Nanobody variants against ribosomal protein uL18

Target, large ribosomal subunit protein uL18: MMNAKALYKKKALRDRRKLRIKSKLLGDALRPRVSVFRSNRYFYAQAIDDVKQSTITHIDGRKMGFKNTQEDAKKLGALFAEELKKAGIERAVYDRNGYLYHGVVAAFAESLRENGIAL

Starting nanobody, numbered sequentially along its chain: EVQLVESGGRLVRTGGSLRLSCAASGDISSIYIVGWFRQAPGKEREVVAEIRASDGSTVHADFVKGRFTISRDNAKNTVYLQMNSLKPEDTAVYYCAALLSNYRSAEYDHWGQGTQVTVSS

Co-folded model of the target and the binder:
Amino acid sequence: MMNAKALYKKKALRDRRKLRIKSKLLGDALRPRVSVFRSNRYFYAQAIDDVKQSTITHIDGRKMGFKNTQEDAKKLGALFAEELKKAGIERAVYDRNGYLYHGVVAAFAESLRENGIAL
Amino acid sequence: EVQLVESGGRLVRTGGSLRLSCAASGDISSIYIVGWFRQAPGKEREVVAEIRASDGSTVHADFVKGRFTISRDNAKNTVYLQMNSLKPEDTAVYYCAALLSNYRSAEYDHWGQGTQVTVSS
């Protein structure tokens, strides 16, 4: 069991390590990959089973009337956590998709954790 | 509390087959994932296969893909590891472990005693 809780002390090394370990940062049916995307105004996420190459569920901040803000990311995280739990998922691998882990991206992840999803 | 008891480990020849059992008891409803692990002498413990309690979804390690299959019998609260086409490098102590429905811990913290599998040439 990997306990490399990559606490992100050396950002540059982490970014290179992430690129090198991308094939190991894969989701599966038991721990899907939660990948995020930010446009200028909106925030999106999906849970991916990389083994089956399928999306388990997703959330679209624009369609739901939320903006790309920390406050709305927390609300989106709570809603996404409920969708994951409906699918029987309580653990995931967080893929920040190259974004820095702060602000909206961090708020979304922390909201998932607060709502019962282990990352 | 959850209790896990493995059984079925023994000596088999290369190419042989073996099924391990992991009987669960106690607070079974709290189990999220049951996993099979193995530890060969001088090596670190490694995951072999995992099964989600709620729906039976499974994941297998690449090094056993096509040879080992994790499964369950809910009526008996038992998880199995069917091992086919065994190789000498599969020789290890095999452990059953449970990951509880609990987002506070990422680690398996309930382990069986282990069962020895030995594959002879």

However plausible they look, all the structures and binding effects described here are computed predictions, not measurements.

Trial 1 makes the change p.Arg52Tyr in the starting design, the first baseline. Predicted binding is weaker. In the binder's CDR2, Arg52 hydrogen-bonds to the backbone of target Ala29 and rests against target Leu30. The tyrosine variant has no reliable placement on the target, perhaps because a rigid ring cannot follow the path of the long, flexible arginine. Arg52 stays.

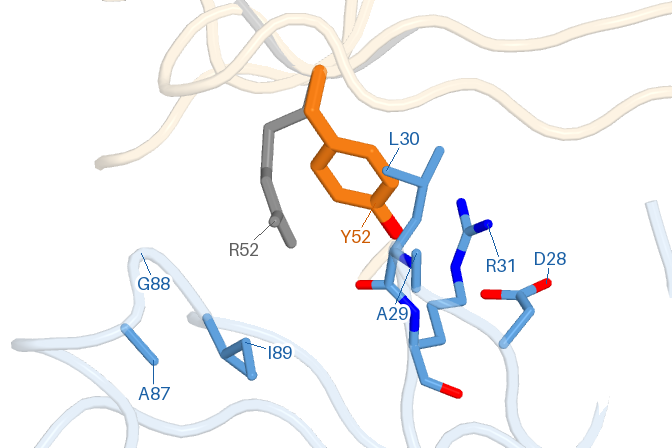
Close-up of p.Arg52Tyr overlaid on the baseline pose, with the old side chain in gray, the new one in orange and target residues, including Ala29, Leu30 and Gly88, in blue. Throughout, dashed lines are the polar contacts of just the one model drawn; a bond that most other predictions lack is treated as absent in the text.

Trial 2 is p.Leu99Ala, and the modelled interface deteriorates. Binder Leu99, in CDR3, lies against target Arg91, whose long side chain offers nonpolar surface as well as charge. With alanine the binding pose becomes uncertain. A methyl group is probably too small to fill that space, and the baseline keeps leucine.

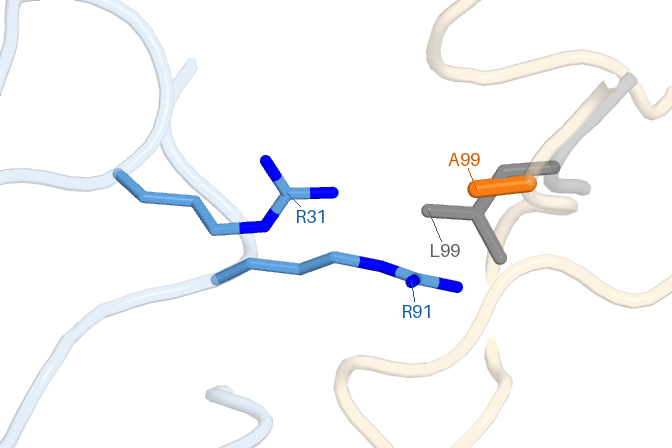
The change p.Leu99Ala beside target Arg31 and Arg91.

Trial 3 introduces p.Ser101His, and predicted binding is stronger. Ser101 in CDR3 hydrogen-bonds to target Glu90. Histidine keeps that bond and also presses against the glutamate, so the added contact from its ring may explain the gain. Nearby bonds shift too: binder Tyr32 exchanges the backbone of target Leu30 for that of Gly88, and the backbone of binder Asn102 switches from target Arg91 to Glu90. This variant becomes the baseline.

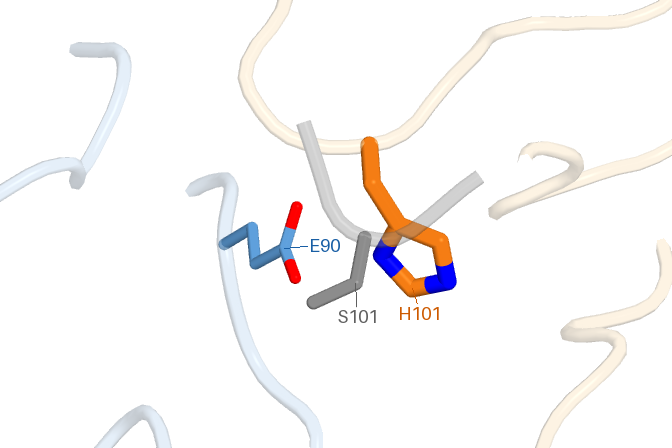
The change p.Ser101His with target Glu90.

Trial 4 tests p.Glu50Tyr, which is predicted to bind far more weakly than the new baseline. Glu50 in the binder's CDR2 forms a salt bridge with target Arg31. Tyrosine replaces the negative charge with a bulky neutral ring, and no dependable pose emerges. Either lost attraction or crowding could be responsible. The change is dropped.

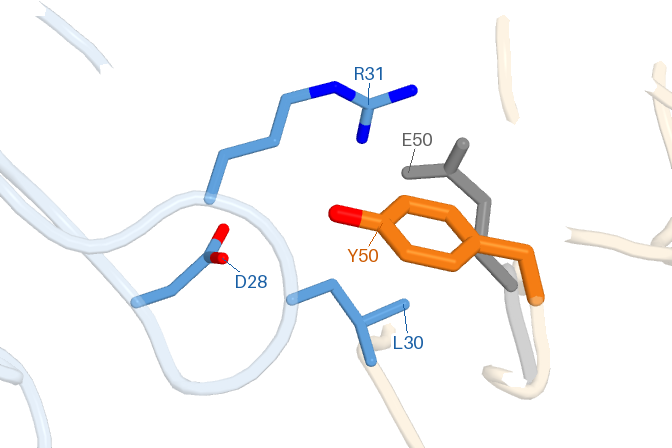
Overlay of p.Glu50Tyr on the baseline pose, showing target Asp28, Leu30 and Arg31.

Trial 5 is p.Glu50Ile, and the modelled interface deteriorates sharply. Isoleucine is smaller than tyrosine but likewise has no charge to offer target Arg31, and this variant cannot be placed with confidence either. That points toward the missing salt bridge more than toward bulk. The binder keeps Glu50.

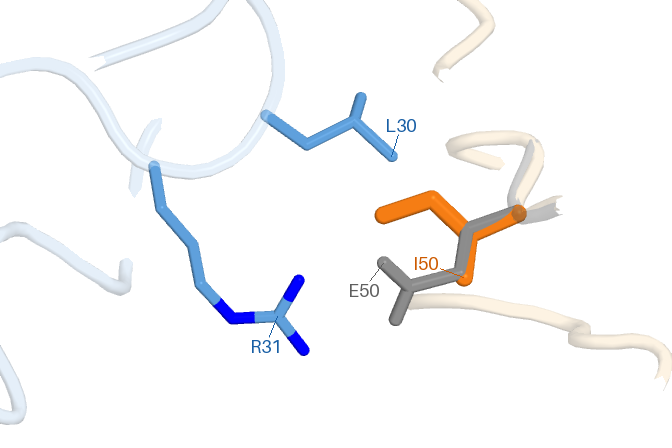
Overlay of p.Glu50Ile on the baseline pose, showing target Leu30 and Arg31.

Trial 6 applies p.Arg52Tyr to the baseline that now carries His101. Predicted binding is much weaker. Here binder Arg52 lies against target Gly88 as well as Leu30, while still bonding to the backbone of Ala29. Tyrosine again leaves the pose unresolved, so the histidine in CDR3 does not appear to make the arginine dispensable. The baseline stands.

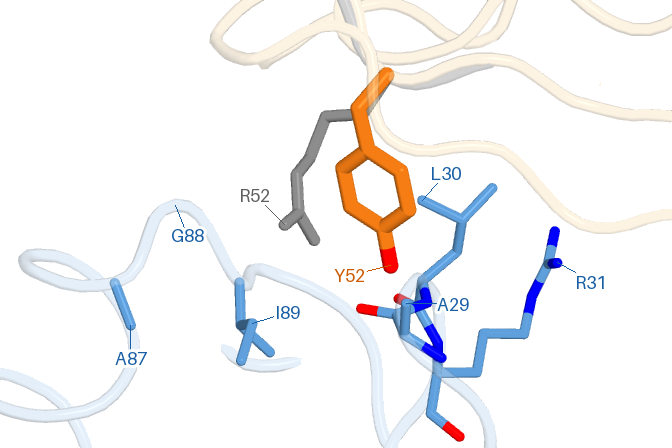
The change p.Arg52Tyr superimposed on the baseline, among target residues including Ala29, Leu30 and Gly88.

Trial 7 makes p.Arg104Val, and the variant is predicted to bind more weakly. Arg104 in CDR3 only grazes target Arg91 and Ala118, and valine makes no lasting contact with the target. Such marginal contacts do not explain the decline. Arginine is retained.

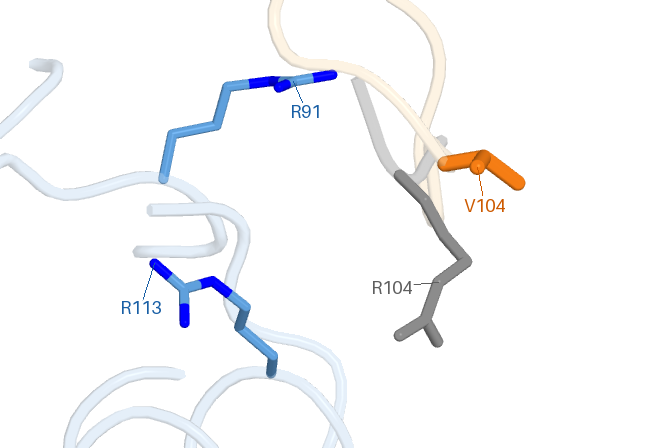
The change p.Arg104Val with target Arg91 and Arg113.

Trial 8, p.Leu100Glu, leaves predicted binding essentially unchanged. Leu100 in CDR3 just brushes target Arg91, and the new glutamate finds no consistent partner. Elsewhere, binder Glu50 trades its salt bridge with target Arg31 for one with Arg91 and comes near the like charge of target Asp28. Binder Arg52 moves its hydrogen bond from the backbone of target Ala29 to that of Gly88. These exchanges may roughly cancel, and the change is not carried forward.

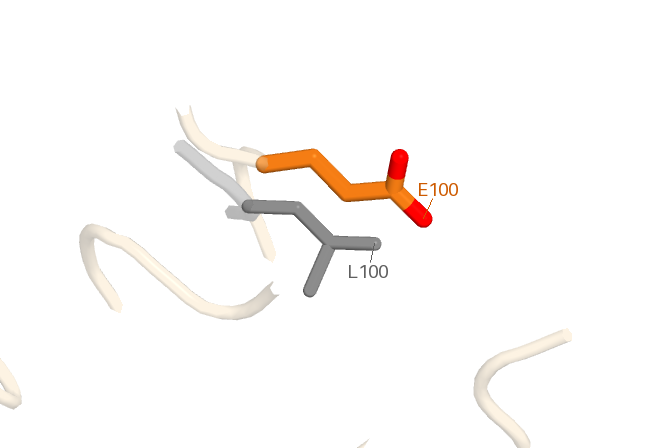
The change p.Leu100Glu, with no target residue near enough to be drawn.

Trial 9 is p.His101Arg. The modelled interface deteriorates. Arginine forms a salt bridge with target Glu90 in place of the histidine's hydrogen bond and packing, and binder Tyr32 regains its bond to the backbone of target Leu30. A charge pair looks attractive, but it has to pay for displacing water and restraining a flexible side chain. The close fit of the ring seems to be worth more here, and His101 remains.

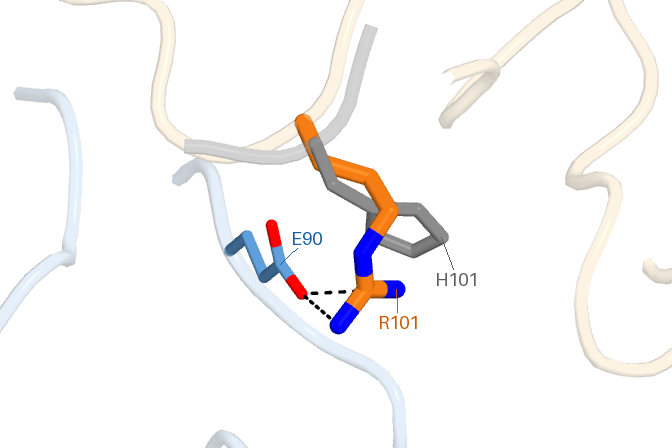
The change p.His101Arg next to target Glu90.

Trial 10 introduces p.Tyr103Ser, and the variant is predicted to bind more tightly. In the baseline, Tyr103 of CDR3 hydrogen-bonds to target Arg91 through its own backbone. Serine preserves that bond and adds one from its hydroxyl to the same arginine, while neighbouring binder Arg104 gains a bond to the backbone of Arg113, in a target helix. The short side chain probably puts a hydroxyl where tyrosine's could not sit. The baseline now carries both His101 and Ser103.

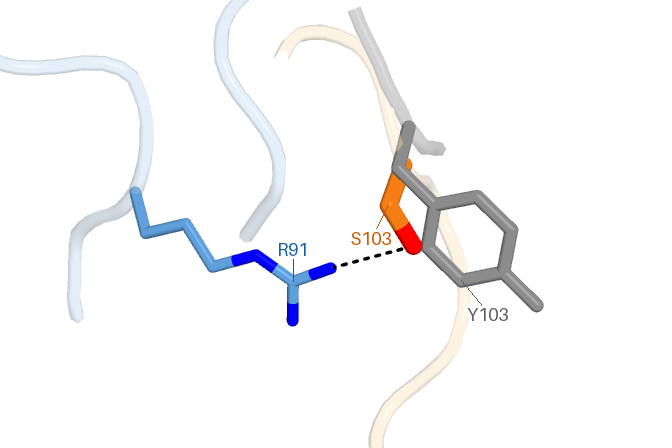
The change p.Tyr103Ser beside target Arg91.

Trial 11 tests p.Tyr32Asp. Against the updated baseline, predicted binding is much weaker. Tyr32 in the binder's CDR1 hydrogen-bonds to the backbone of target Gly88 and Glu90 and leans on Glu90. The aspartate variant has no trustworthy pose. Its side chain is probably too short for those contacts, and it would bring negative charge toward the target glutamate. Tyrosine stays.

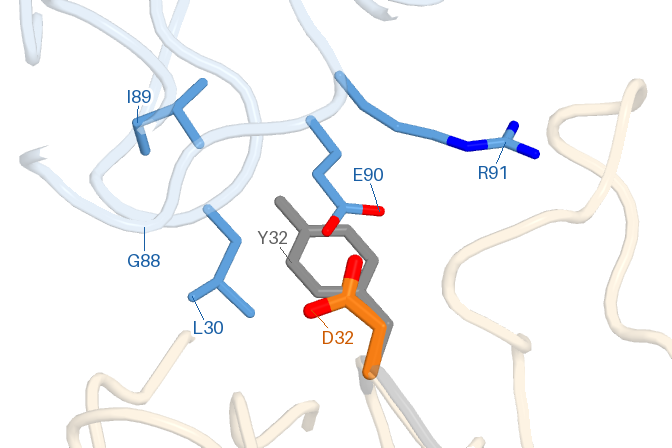
Overlay of p.Tyr32Asp on the baseline pose, with target Leu30 and Gly88 through Arg91.

Trial 12 is p.Tyr32Phe, and the modelled interface deteriorates severely. Phenylalanine keeps the ring and lacks only the hydroxyl, yet the binder's position on the target becomes uncertain. This comparison suggests that the hydroxyl's bonding to the backbone of the target loop is central, and that aromatic packing alone is not enough. The change is discarded.

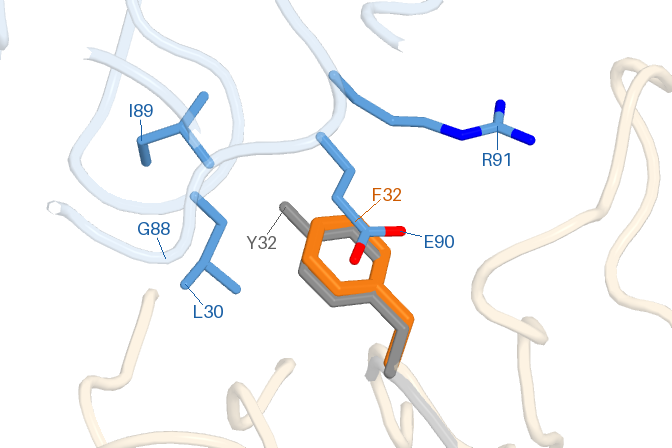
The change p.Tyr32Phe laid over the baseline pose, near target Leu30, Gly88, Ile89, Glu90 and Arg91.

Trial 13 makes p.Val59Tyr, and predicted binding is weaker. Val59 in CDR2 sits against target Asp28 and Leu30, and tyrosine touches the same residues. The contacts alone do not account for the difference, though the larger ring may fit this spot less comfortably. Valine is kept.

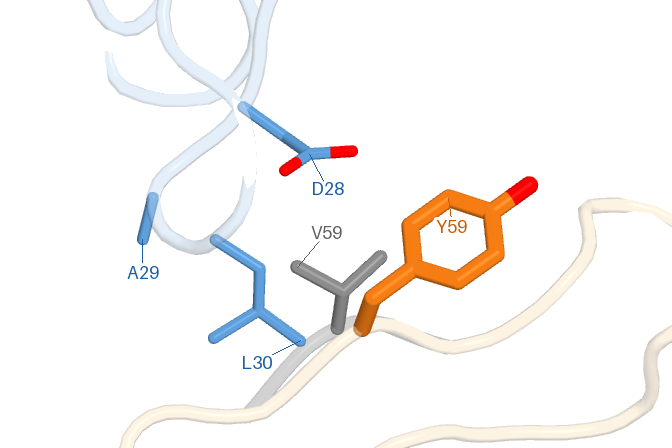
The change p.Val59Tyr with target Asp28, Ala29 and Leu30.

Trial 14, p.Glu50Asp, gives a variant predicted to bind far more weakly. Aspartate has the same charge as glutamate but is one methylene shorter, and no convincing pose is found with it. Taken with the tyrosine and isoleucine results, this suggests that the salt bridge to target Arg31 needs reach as well as charge. The baseline is unchanged.

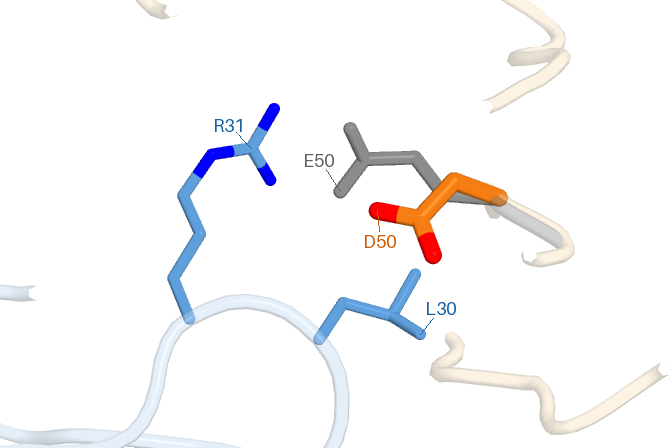
The change p.Glu50Asp superimposed on the baseline, beside target Leu30 and Arg31.

Trial 15 tests p.Tyr32Ile, and predicted binding is much weaker. Isoleucine is branched and nonpolar, with neither a flat ring to lay against target Glu90 nor a hydroxyl for the backbone of Gly88 and Glu90. Its pose is undetermined, and the result fits the idea that hydrophobic bulk cannot stand in for tyrosine here. It is not adopted.

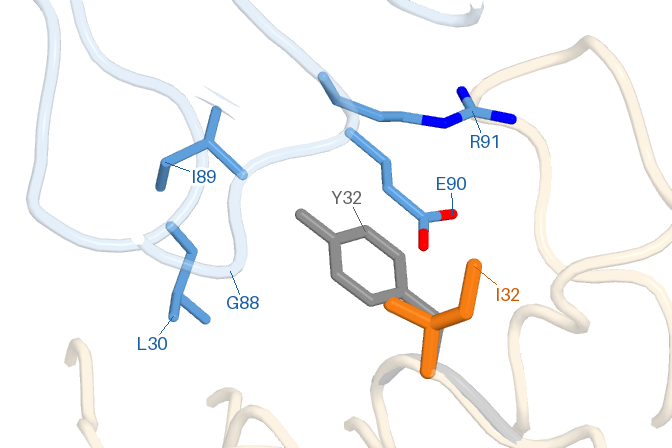
Overlay of p.Tyr32Ile on the baseline pose, showing target Leu30 and Gly88 through Arg91.

Trial 16 is p.Tyr32Arg. The modelled interface deteriorates greatly. Arginine can donate hydrogen bonds and might in principle pair with target Glu90, but the variant settles into no reliable arrangement. The tyrosine's contacts with the target loop seem to depend on a donor held at a particular distance and angle by a rigid ring. Binder Tyr32 remains.

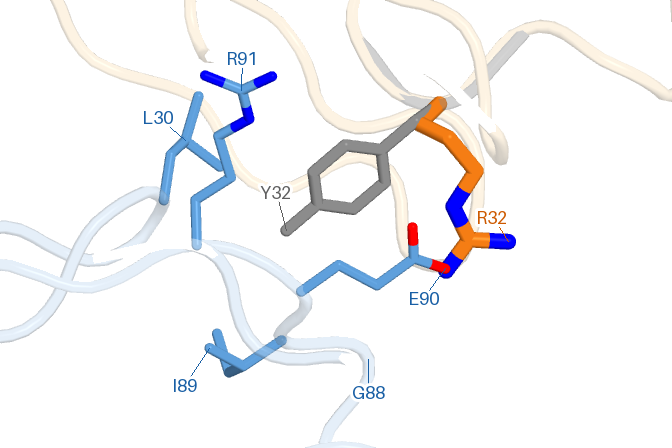
The change p.Tyr32Arg on the baseline pose, among target residues including Gly88, Glu90 and Arg91.

Trial 17 introduces p.Val59Trp, which is predicted to bind much more weakly. Whereas valine and tyrosine both rest against target Asp28 and Leu30, tryptophan leaves the complex poorly defined. The penalty grows with side-chain size from tyrosine to tryptophan, which suggests limited room at this position. The binder keeps Val59.

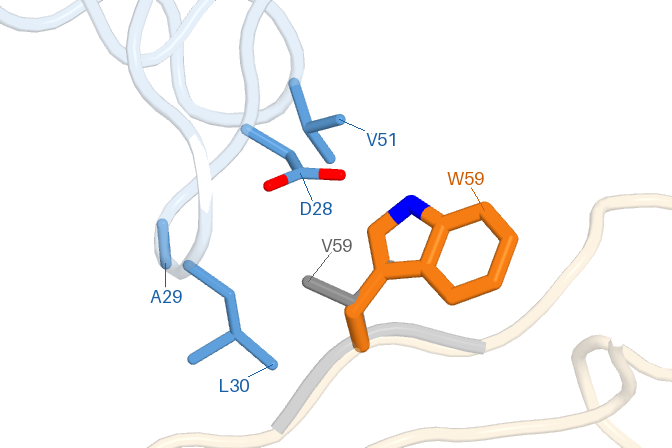
Overlay of p.Val59Trp on the baseline pose, with target Asp28, Ala29, Leu30 and Val51.

Trial 18 applies p.Glu50Ile to the baseline containing Ser103. Predicted binding is far weaker. The carboxylate that pairs with target Arg31 is gone, and as in trial 5 the pose is in doubt. The added hydrogen bonds from CDR3 apparently cannot compensate, and the change is dropped.

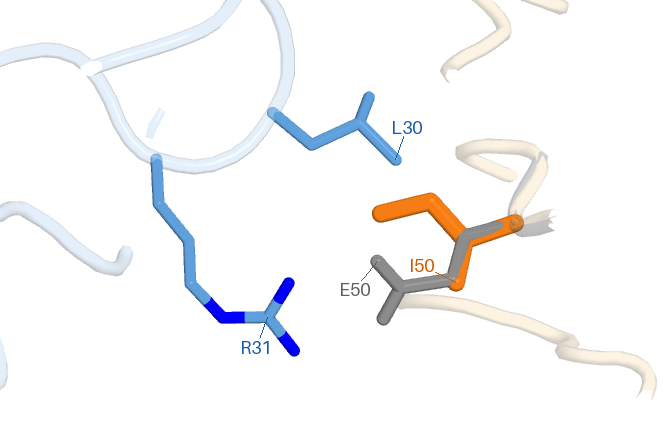
The change p.Glu50Ile laid over the baseline pose, next to target Leu30 and Arg31.

Trial 19 applies p.Arg52Tyr to the same baseline, and the modelled interface deteriorates sharply. Without the arginine that bonds to the backbone of target Ala29 and lies against Leu30 and Gly88, the binder has no dependable placement. Tyrosine fares worse in every background tried, which suggests a need for arginine's shape and bonding whatever these CDR3 changes contribute. Arg52 stays.

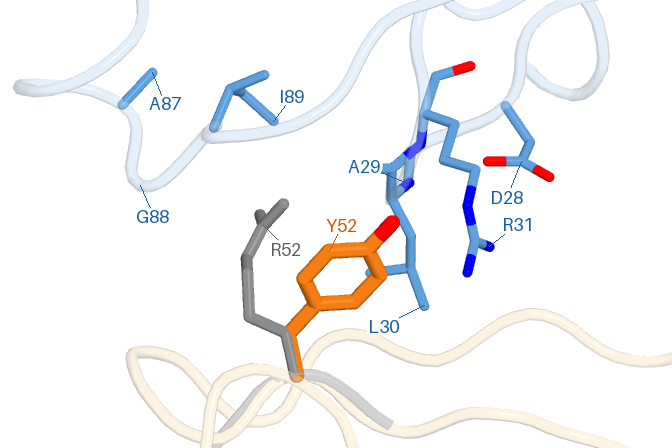
Overlay of p.Arg52Tyr on the baseline pose, showing target Asp28 through Arg31 and Ala87 through Ile89.

The best design of the series is the variant from trial 10, p.Ser101His + p.Tyr103Ser. It is predicted to bind far more tightly than the starting design, and confidence in its modelled interface is moderate.

Final nanobody: EVQLVESGGRLVRTGGSLRLSCAASGDISSIYIVGWFRQAPGKEREVVAEIRASDGSTVHADFVKGRFTISRDNAKNTVYLQMNSLKPEDTAVYYCAALLHNSRSAEYDHWGQGTQVTVSS

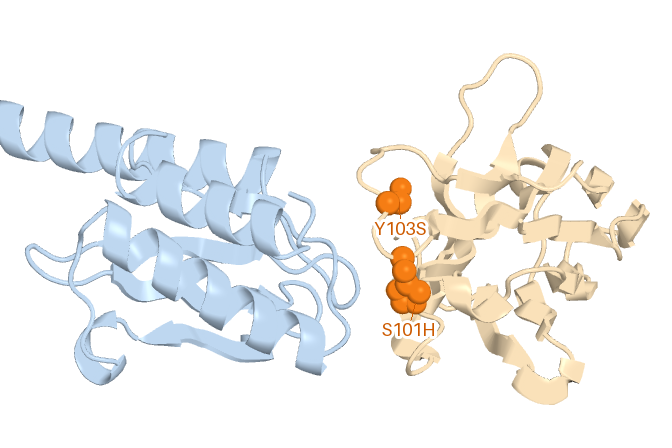
The whole final complex, with the target in pale blue, the binder in pale orange and the changed side chains, His101 and Ser103, as orange spheres.

The predictions favor a binder that engages two loop segments of uL18, Asp28 to Arg31 and Gly88 to Arg91, through their exposed backbone as well as their side chains. At binder position 32 they favor tyrosine, which bonds to the backbone of target Gly88 and Glu90 and lies against Glu90. Position 50 calls for glutamate, apparently for both its charge and its reach toward target Arg31. Position 52 suits arginine, bonded to the backbone of target Ala29, although tyrosine is the only alternative tried. Aliphatic side chains supply the surrounding packing: binder Ile33 and Val59 against target Leu30, and binder Leu99 against target Arg91.

In CDR3, the predictions favor polar side chains that fit closely: histidine at 101 to bond with and rest on target Glu90, and serine at 103 to bond with target Arg91. Arginine is preferred to valine at 104, and in the final model it reaches the backbone of target Arg113. Binder position 100 accepts glutamate with no predicted gain or loss.

The changes to avoid, by these predictions, are removing the hydroxyl or ring of binder Tyr32, shortening or neutralizing Glu50, placing large aromatic rings at 52 or 59, and trimming Leu99 to alanine. Even conservative replacements at 32 and 50 carry large predicted costs, and a salt bridge from position 101 does less than a histidine in close contact. On this surface, the length and shape of a side chain appear to matter along with its charge.